Interviewer: How does a nanobody grip a mostly helical site where greasy leucines and isoleucines sit among charged side chains? The target is a GatB/YqeY domain-containing protein from the unclassified Parcubacteria group.

Target sequence: MSLKQKIQEDLNSALKARENLKRVVLSSLLSAIHNKEIEKRTIQKLQEAAELTDEEIIKVIQTEIKKRKQAIELYEKGNRPELAKKEKEEMDILLKYILI

Starting nanobody: QVQLVETGGGSVQAGDSLTLSCAASERLDDDYLMGWYRQVPGKEREPVAALYVGSDVTNYADSVEGRFTISRDNAKNTMYLRMSSLKPEDTAVYYCAATRLGFRLSSVDYWGQGTQVTVSS

The two are predicted to dock like this:
């Protein structure tokens, strides 16, 4: 099972279980993956869908993690610990996919 | 250059516990992923357990989840793998690994030299 398929299955499970934060994070991740697939098709001039490899998906996930690390720093400097905590929870969901 | 040194390997019987240590020669920054791979002769190294240095997030291979626990002591620059309910199938050379990229064999920045774990039935 590819990494993209695993993320999609986990999104479907989060929807059924009404896990709102996980649903939002994984839905956003799948949108980011889709945008990169469109970009890949255009750059490589392919006529058909250009799905990302697992390694390319890991790079998308790393970018999403970096964005959240930067947001955590800003919220902590701005004395918004509740927002920093939410960003940490989102980052932890993403981390699971690059650890194993 | 970071050096990783594993200790704690040995021979035990099925059902026993064993703890591996991985000492890093210097502090790894918060962006690192660290963890353990293992290798049975003739096969590729496979991931066992990993953690993110910047938080408490961990993950495990399905074959060891519930039996193994990965942890870290930041003050000592040391990572641990507590292995319980060991099975003969856990027999392998265990390697400590560190990477800034996903915890994938192709992206490991630093490897330890490995420590043998042998589990007899």
């Amino acid at each position: 099972m590819s990494l993209k398929q695993k993320i999609q299955e986990d999104l479907n499970s989060a929807l059924k279980a009404r896990e709102n934060l996980k649903r939002v994070v994984l839905s956003s991740l799948l949108s980011a993956i889709h945008n990169k697939e469109i970009e890949k098709r255009t750059i490589q001039k392919l006529q058909e869908a250009a799905e990302l490899t697992d390694e390319e998906i890991i790079k998308v996930i790393q970018t999403e993690i970096k964005k959240r690390k930067q947001a955590i720093e800003l919220y902590e400097k701005g004395n918004r610990p509740e927002l920093a905590k939410k960003e940490k929870e989102e980052m932890d969901i993403l981390l699971k996919y690059i650890l194993i | 250059q970071v050096q990783l040194v594993e200790t704690g390997g040995g021979s035990v019987q099925a059902g026993d516990s064993l703890t591996l240590s991985c000492a890093a020669s210097e502090r790894l920054d918060d962006d690192y992923l660290m963890g353990w791979y293992r290798q049975v002769p003739g096969k590729e190294r496979e991931p066992v357990a990993a953690l993110y240095v910047g938080s408490d997030v961990t993950n495990y291979a399905d074959s060891v989840e519930g039996r193994f626990t990965i942890s870290r002591d930041n003050a000592k620059n040391t990572m641990y793998l507590r292995m319980s309910s060991l099975k003969p199938e856990d027999t392998a050379v265990y390697y400590c690994a560190a990477t800034r990229l996903g915890f994938r064999l192709s992206s490991v920045d630093y490897w330890g030299q490995g420590t043998q774990v042998t589990v007899s039935s």

Designer: It has to cover the nonpolar patches while leaving nearby polar groups with partners or water. Every structure and outcome here comes from computation, with no laboratory measurement behind it. Numbering is sequential along each chain, not by an antibody scheme.

Interviewer: The starting nanobody is the current lead. What does Leu33 to Trp do in its CDR1?

Designer: It underperforms in silico. Leu33 rests against target Ile98 and Leu99. Trp reaches target Leu95 and Ile98 and hydrogen bonds to Gln62, but the pose shifts and binder Asp31 loses its salt bridge to target Lys69. The large ring probably cannot fit without disturbing its neighbors.

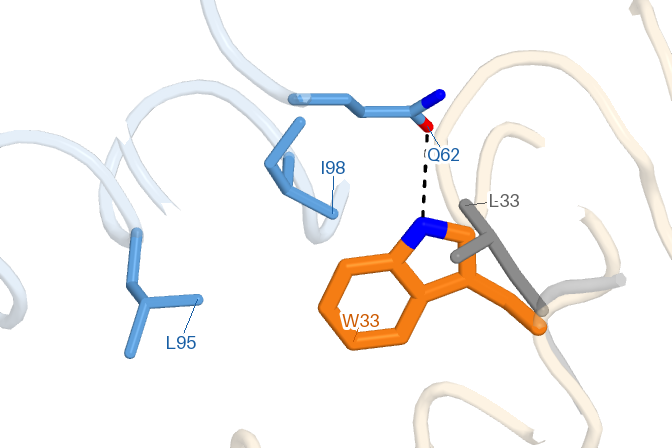
Leu33 to Trp near target Gln62, Leu95 and Ile98, with the old side chain gray, the new one orange and target residues blue. Throughout, dashed lines are the polar contacts of just the one model drawn; a bond that most other predictions lack is treated as absent in the text.

Interviewer: And Phe103 to Ile, in CDR3?

Designer: The prediction is essentially unchanged. Phe103 lies against target Leu99 and shares a backbone hydrogen bond with Ile98. Ile keeps neither contact, but new links from binder Asp30 to target Lys69 and binder Ser55 to target Asp92 may compensate.

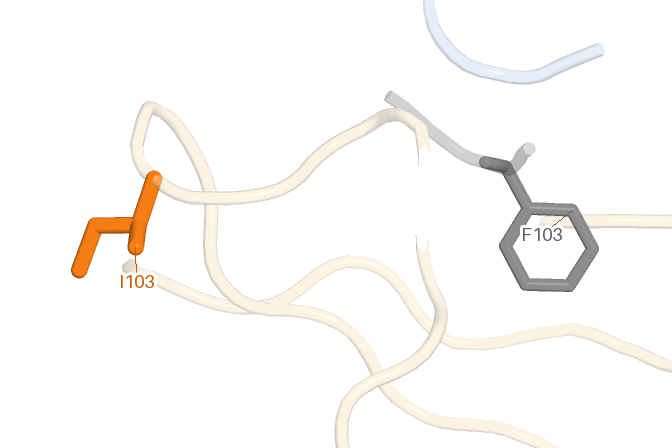
Phe103 to Ile, with no target residue close enough to draw.

Interviewer: What about Leu33 to Arg?

Designer: That is computed to be strongly unfavorable, and the nanobody has no reliable placement on the target. A charged group presumably suits the greasy surface of target Ile98 and Leu99 poorly.

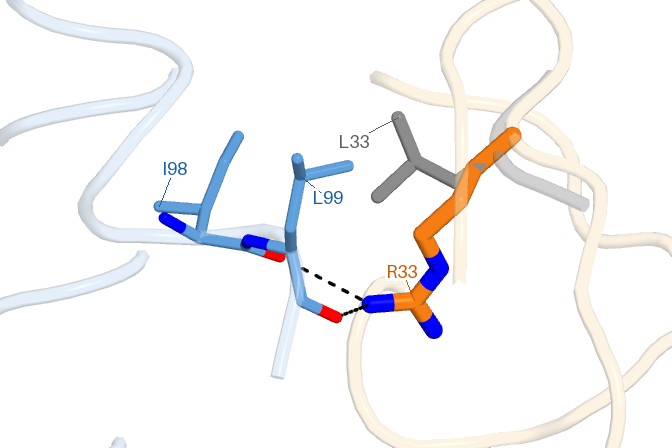
Leu33 to Arg with target Ile98 and Leu99.

Interviewer: How does Arg104 to Lys fare in CDR3?

Designer: It comes out behind in the prediction. Arg104 leans on target Ile58 and hydrogen bonds to the backbone of Tyr97, whereas Lys makes no lasting contact. Both are positive, so charge alone seems insufficient.

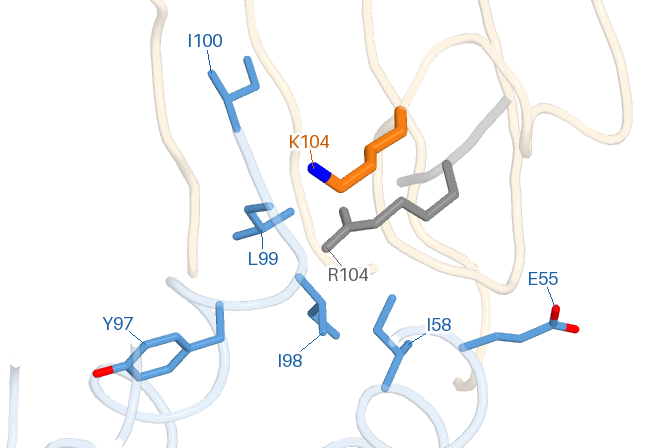
Arg104 to Lys with target Ile58, Tyr97 and nearby residues.

Interviewer: What happens with Leu51 to Tyr, in CDR2?

Designer: The design is computed to be neutral. Either residue only grazes target Leu99, so the ring adds no evident grip.

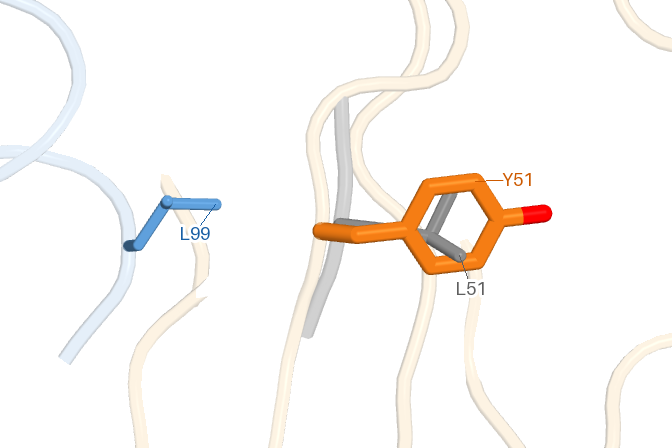
Leu51 to Tyr with target Leu99.

Interviewer: And Phe103 to Tyr?

Designer: It comes out level in the prediction. Tyr gives up the contacts with target Ile98 and Leu99 and merely brushes Gln62. As with Ile, binder Asp30 and Ser55 gain polar partners, which may offset the loss.

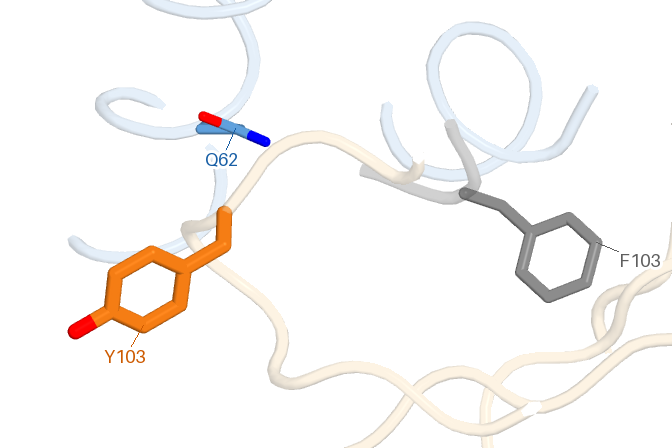
Phe103 to Tyr with target Gln62.

Interviewer: What does Ala50 to Met do in CDR2?

Designer: It is predicted to diminish binding. Ala50 nestles against target Leu99 and Ile100, while Met keeps only Ile100. The pose moves, and binder Leu33 and Phe103 both lose hold of target Ile98. There appears to be little room for a longer side chain.

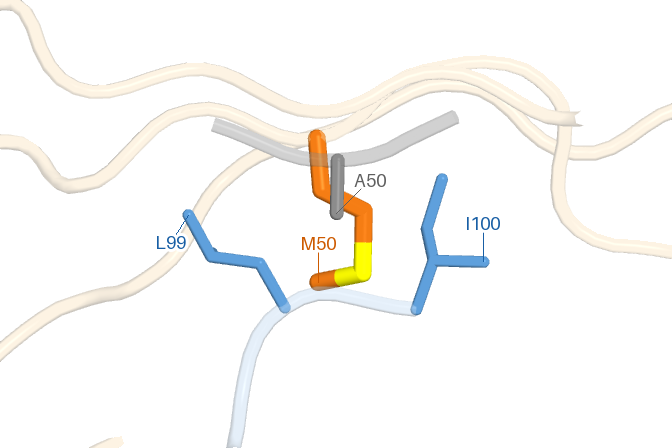
Ala50 to Met with target Leu99 and Ile100.

Interviewer: How about the nanobody's Thr99 to Ser, in CDR3?

Designer: It makes no real difference in silico. Neither residue engages the target consistently. Elsewhere, binder Arg104 gains a salt bridge to target Asp54 while binder Leu33 slips off target Leu99. The starting nanobody remains the current lead.

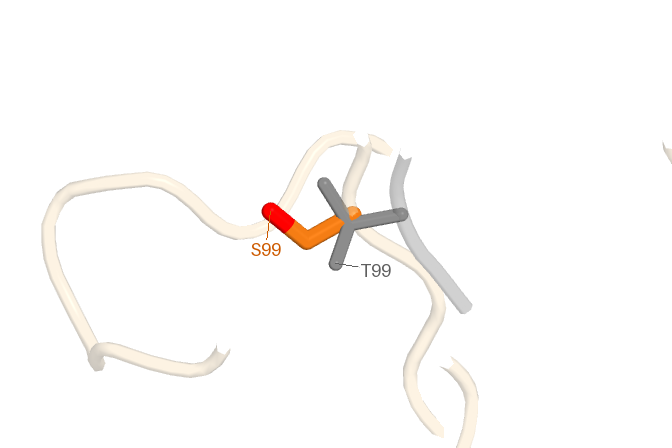
Thr99 to Ser, with no target residue near enough to show.

Interviewer: And Gly102 to Tyr, in the same loop?

Designer: This replacement is predicted to boost binding, and the design becomes the current lead. Gly only skims target Ile58, Gln62 and Ile98, whereas Tyr lies against target Lys66. Binder Asn59 also gains contact with target Ile100, though binder Arg104 leaves target Ile58. The ring probably covers surface that glycine leaves open.

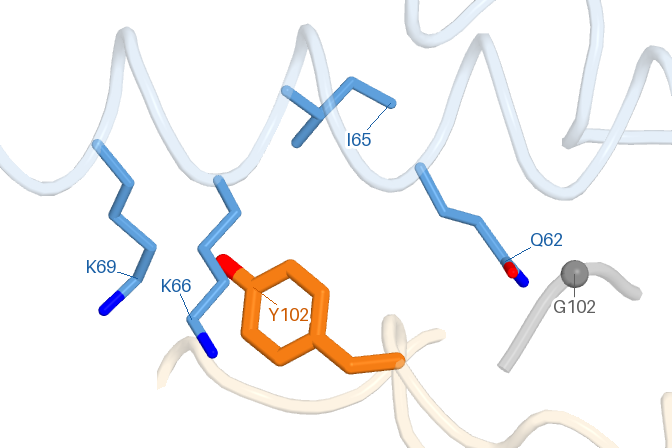
Gly102 to Tyr with target Gln62, Ile65, Lys66 and Lys69.

Interviewer: What comes of Asp30 to Pro, in CDR1?

Designer: Predicted binding stays about the same. In the current lead, Asp30 forms a salt bridge with target Lys69, and Pro has no stable contact. That bridge looks dispensable, perhaps because binder Asp31 can serve the same lysine.

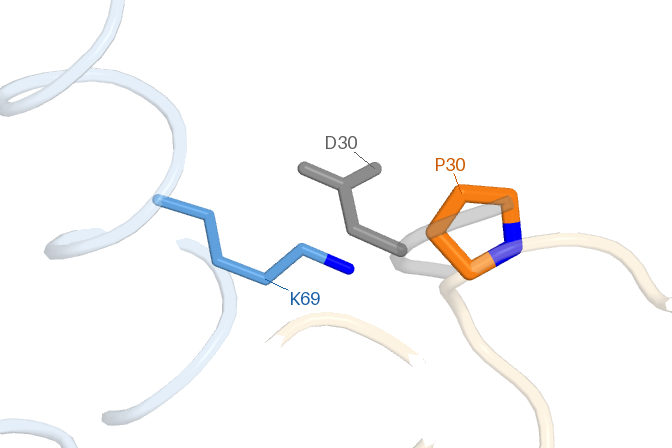
Asp30 to Pro with target Lys69.

Interviewer: And Ser55 to Thr, in CDR2?

Designer: It outperforms the current lead in silico and is carried forward. Ser hydrogen bonds to target Asp92, and Thr keeps that bond while also pressing against the residue. Its extra methyl plausibly tightens the fit without sacrificing the hydroxyl, although framework Pro47 loses touch with target Ile100.

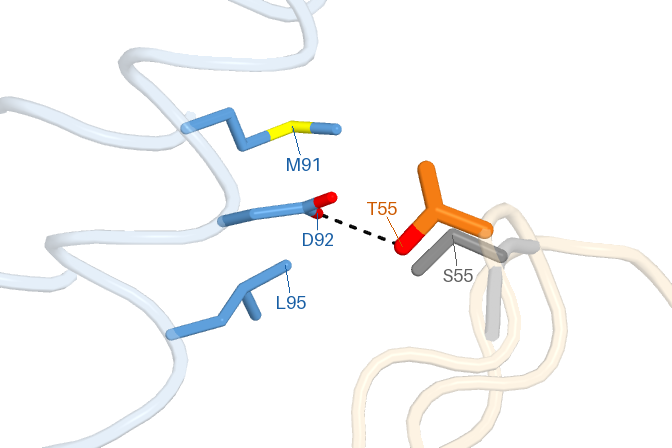
Ser55 to Thr with target Met91, Asp92 and Leu95.

Interviewer: What does Leu101 to Asp do in CDR3?

Designer: It is computed to be favorable, so it joins Tyr102 and Thr55 in the current lead. Leu101 hydrogen bonds to target Gln62 through its backbone, with no packing from its greasy side chain. Asp also bonds to Gln62, and a carboxylate likely suits that polar amide better.

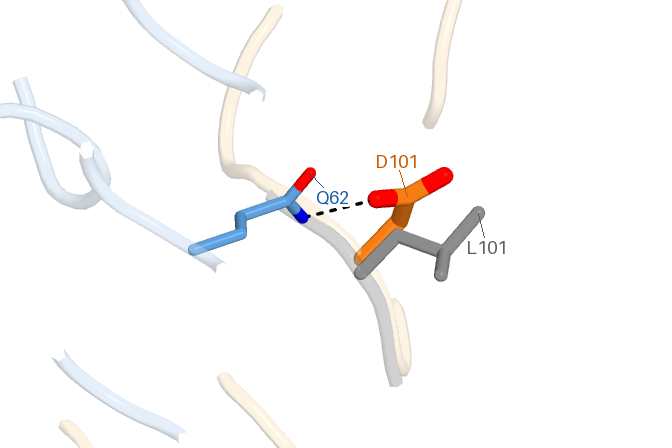
Leu101 to Asp with target Gln62.

Interviewer: How does Arg104 to Tyr compare?

Designer: It underperforms in silico. In the current lead, Arg104 touches target Ile58 again and hydrogen bonds to the backbones of both Tyr97 and Ile100. Tyr preserves the first two contacts but loses the bond to Ile100. One hydroxyl apparently cannot match arginine's several donors.

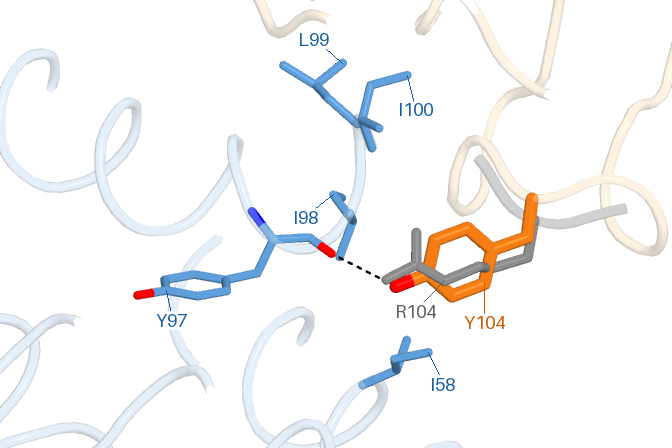
Arg104 to Tyr with target Ile58, Tyr97 and Ile100.

Interviewer: And Leu51 to Val?

Designer: The replacement is computed to be neutral. Val, like Leu and Tyr, hardly meets target Leu99, so size seems to matter little here.

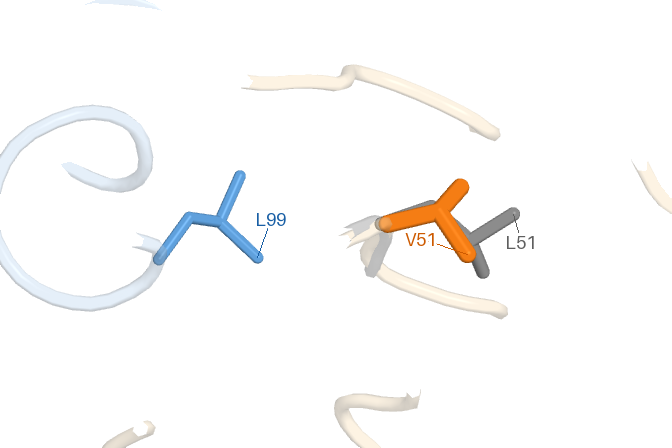
Leu51 to Val with target Leu99.

Interviewer: What happens with Tyr102 to Gly?

Designer: The reversal comes out far behind in the prediction. Tyr102 now sits against target Ile58 and Ile98, which Gly scarcely reaches, and binder Thr55 loses its hold on target Asp92 as well. The ring's exact partners vary between designs, but both comparisons favor it over glycine.

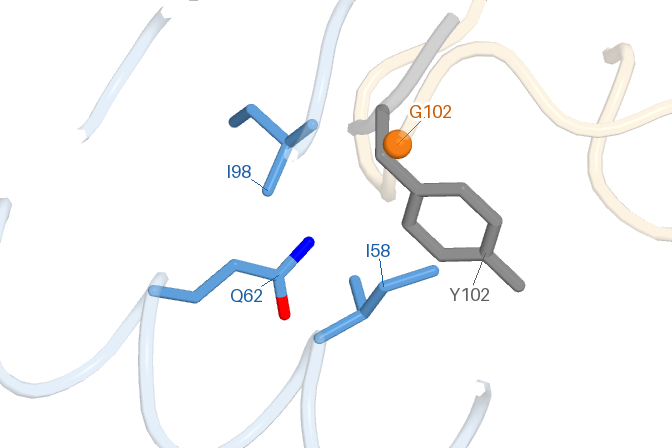
Tyr102 to Gly with target Ile58, Gln62 and Ile98.

Interviewer: What about Phe103 to Leu?

Designer: It is predicted to diminish binding sharply. Leu retains the backbone bond to target Ile98 and the contact with Leu99, while binder Arg104 loses its bond to target Tyr97. The contacts do not fully explain so large a drop. Ile and Tyr are tolerated in the starting nanobody, so the sensitivity may depend on the surrounding loop.

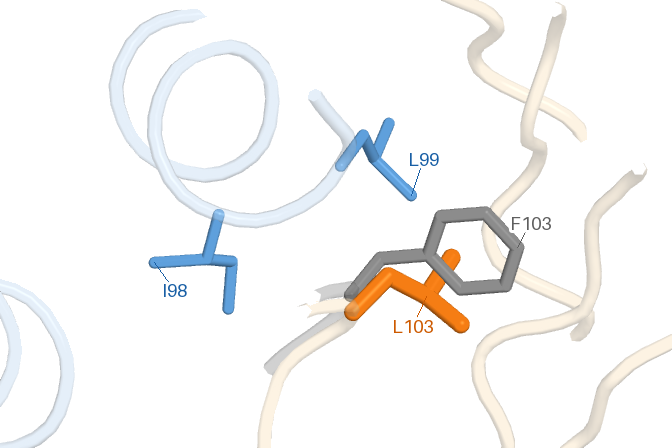
Phe103 to Leu with target Ile98 and Leu99.

Interviewer: And Arg104 to Lys, this time in the current lead?

Designer: Again it is computed to be unfavorable. Lys only brushes target Ile58 and Ile100 and makes neither backbone hydrogen bond. Its amine probably cannot span the carbonyls as arginine's broad guanidinium does.

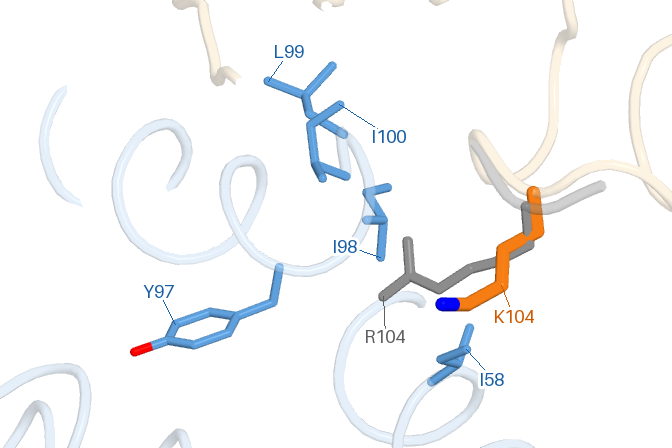
Arg104 to Lys with target Ile58, Tyr97 and Ile100.

Interviewer: How does Arg104 to Val fare?

Designer: It underperforms by a wide margin in silico. Val loses all of arginine's contacts, and binder Asn59 comes away from target Ile100. Being short and without side-chain donors, it presumably can neither reach nor bond to the target backbone.

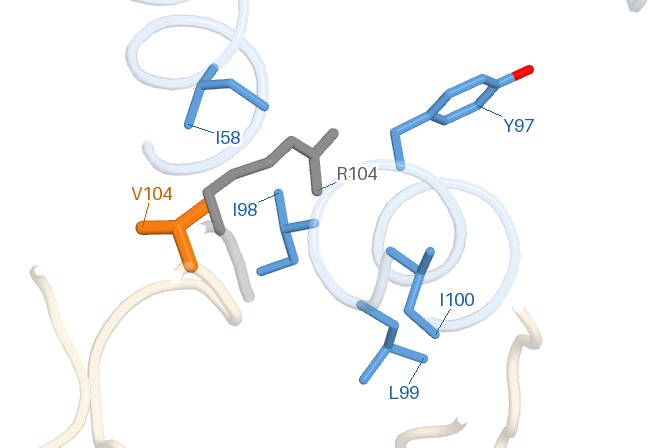
Arg104 to Val with target Ile58, Tyr97 and Ile100.

Interviewer: And Asp31 to Pro, in CDR1?

Designer: That design comes out behind in the prediction. Asp31 forms a salt bridge with target Lys69, which Pro barely approaches. Binder Asp30 picks up the bridge, yet that does not make up the loss. Position 31 may place the charge better, or proline may strain the loop.

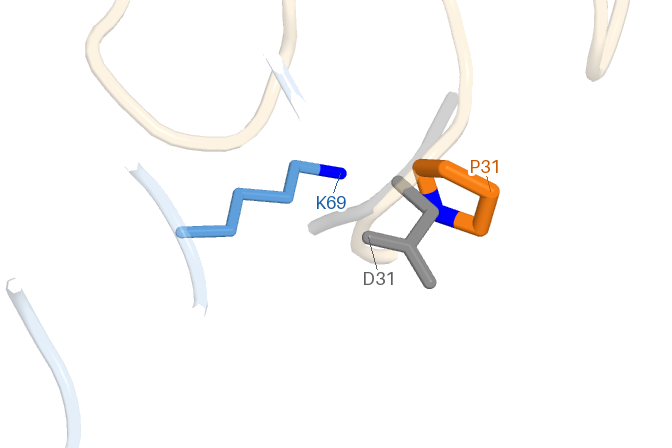
Asp31 to Pro with target Lys69.

Interviewer: Which design is best overall?

Designer: The one carrying Ser55 to Thr, Leu101 to Asp and Gly102 to Tyr. It comes out far ahead of the starting nanobody in the prediction, with a confidently modelled interface.

Final nanobody: QVQLVETGGGSVQAGDSLTLSCAASERLDDDYLMGWYRQVPGKEREPVAALYVGTDVTNYADSVEGRFTISRDNAKNTMYLRMSSLKPEDTAVYYCAATRDYFRLSSVDYWGQGTQVTVSS

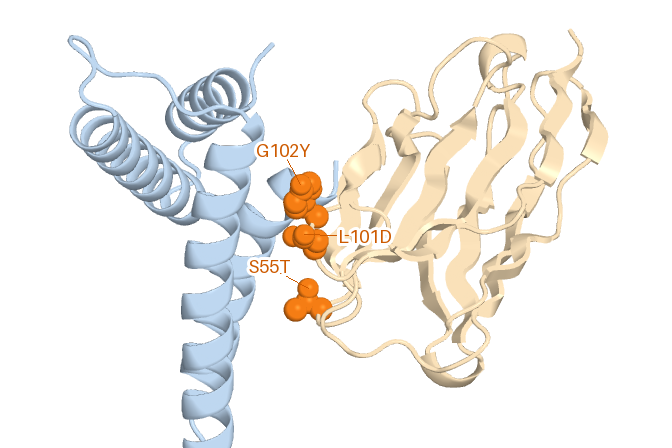
The final complex, with the target pale blue, the binder pale orange and side chains that differ from the start as orange spheres.

Interviewer: What does this target want from a binder?

Designer: The predictions favor closely fitted nonpolar cover for target Ile58, Leu95, Ile98 and Leu99. On the binder, that means a medium hydrophobe at Leu33, a small side chain at Ala50 and a ring at Tyr102, with Tyr52 and Val57 lying over target Leu95. Phe103 is best retained in the final loop.

Around that patch, they favor well-placed polar partners: binder Asp31 for target Lys69, binder Thr55 for target Asp92 and binder Asp101 for target Gln62. Binder Asn59 bonds to the backbone of target Lys96, and binder Arg104 to the backbones of target Tyr97 and Ile100.

Binder positions 30, 51 and 99 tolerate the replacements tried. The predictions argue against a bulky or positive residue at binder position 33, a long side chain at 50, proline at 31, glycine at 102, leucine at 103, and trading Arg104 for Lys, Tyr or Val.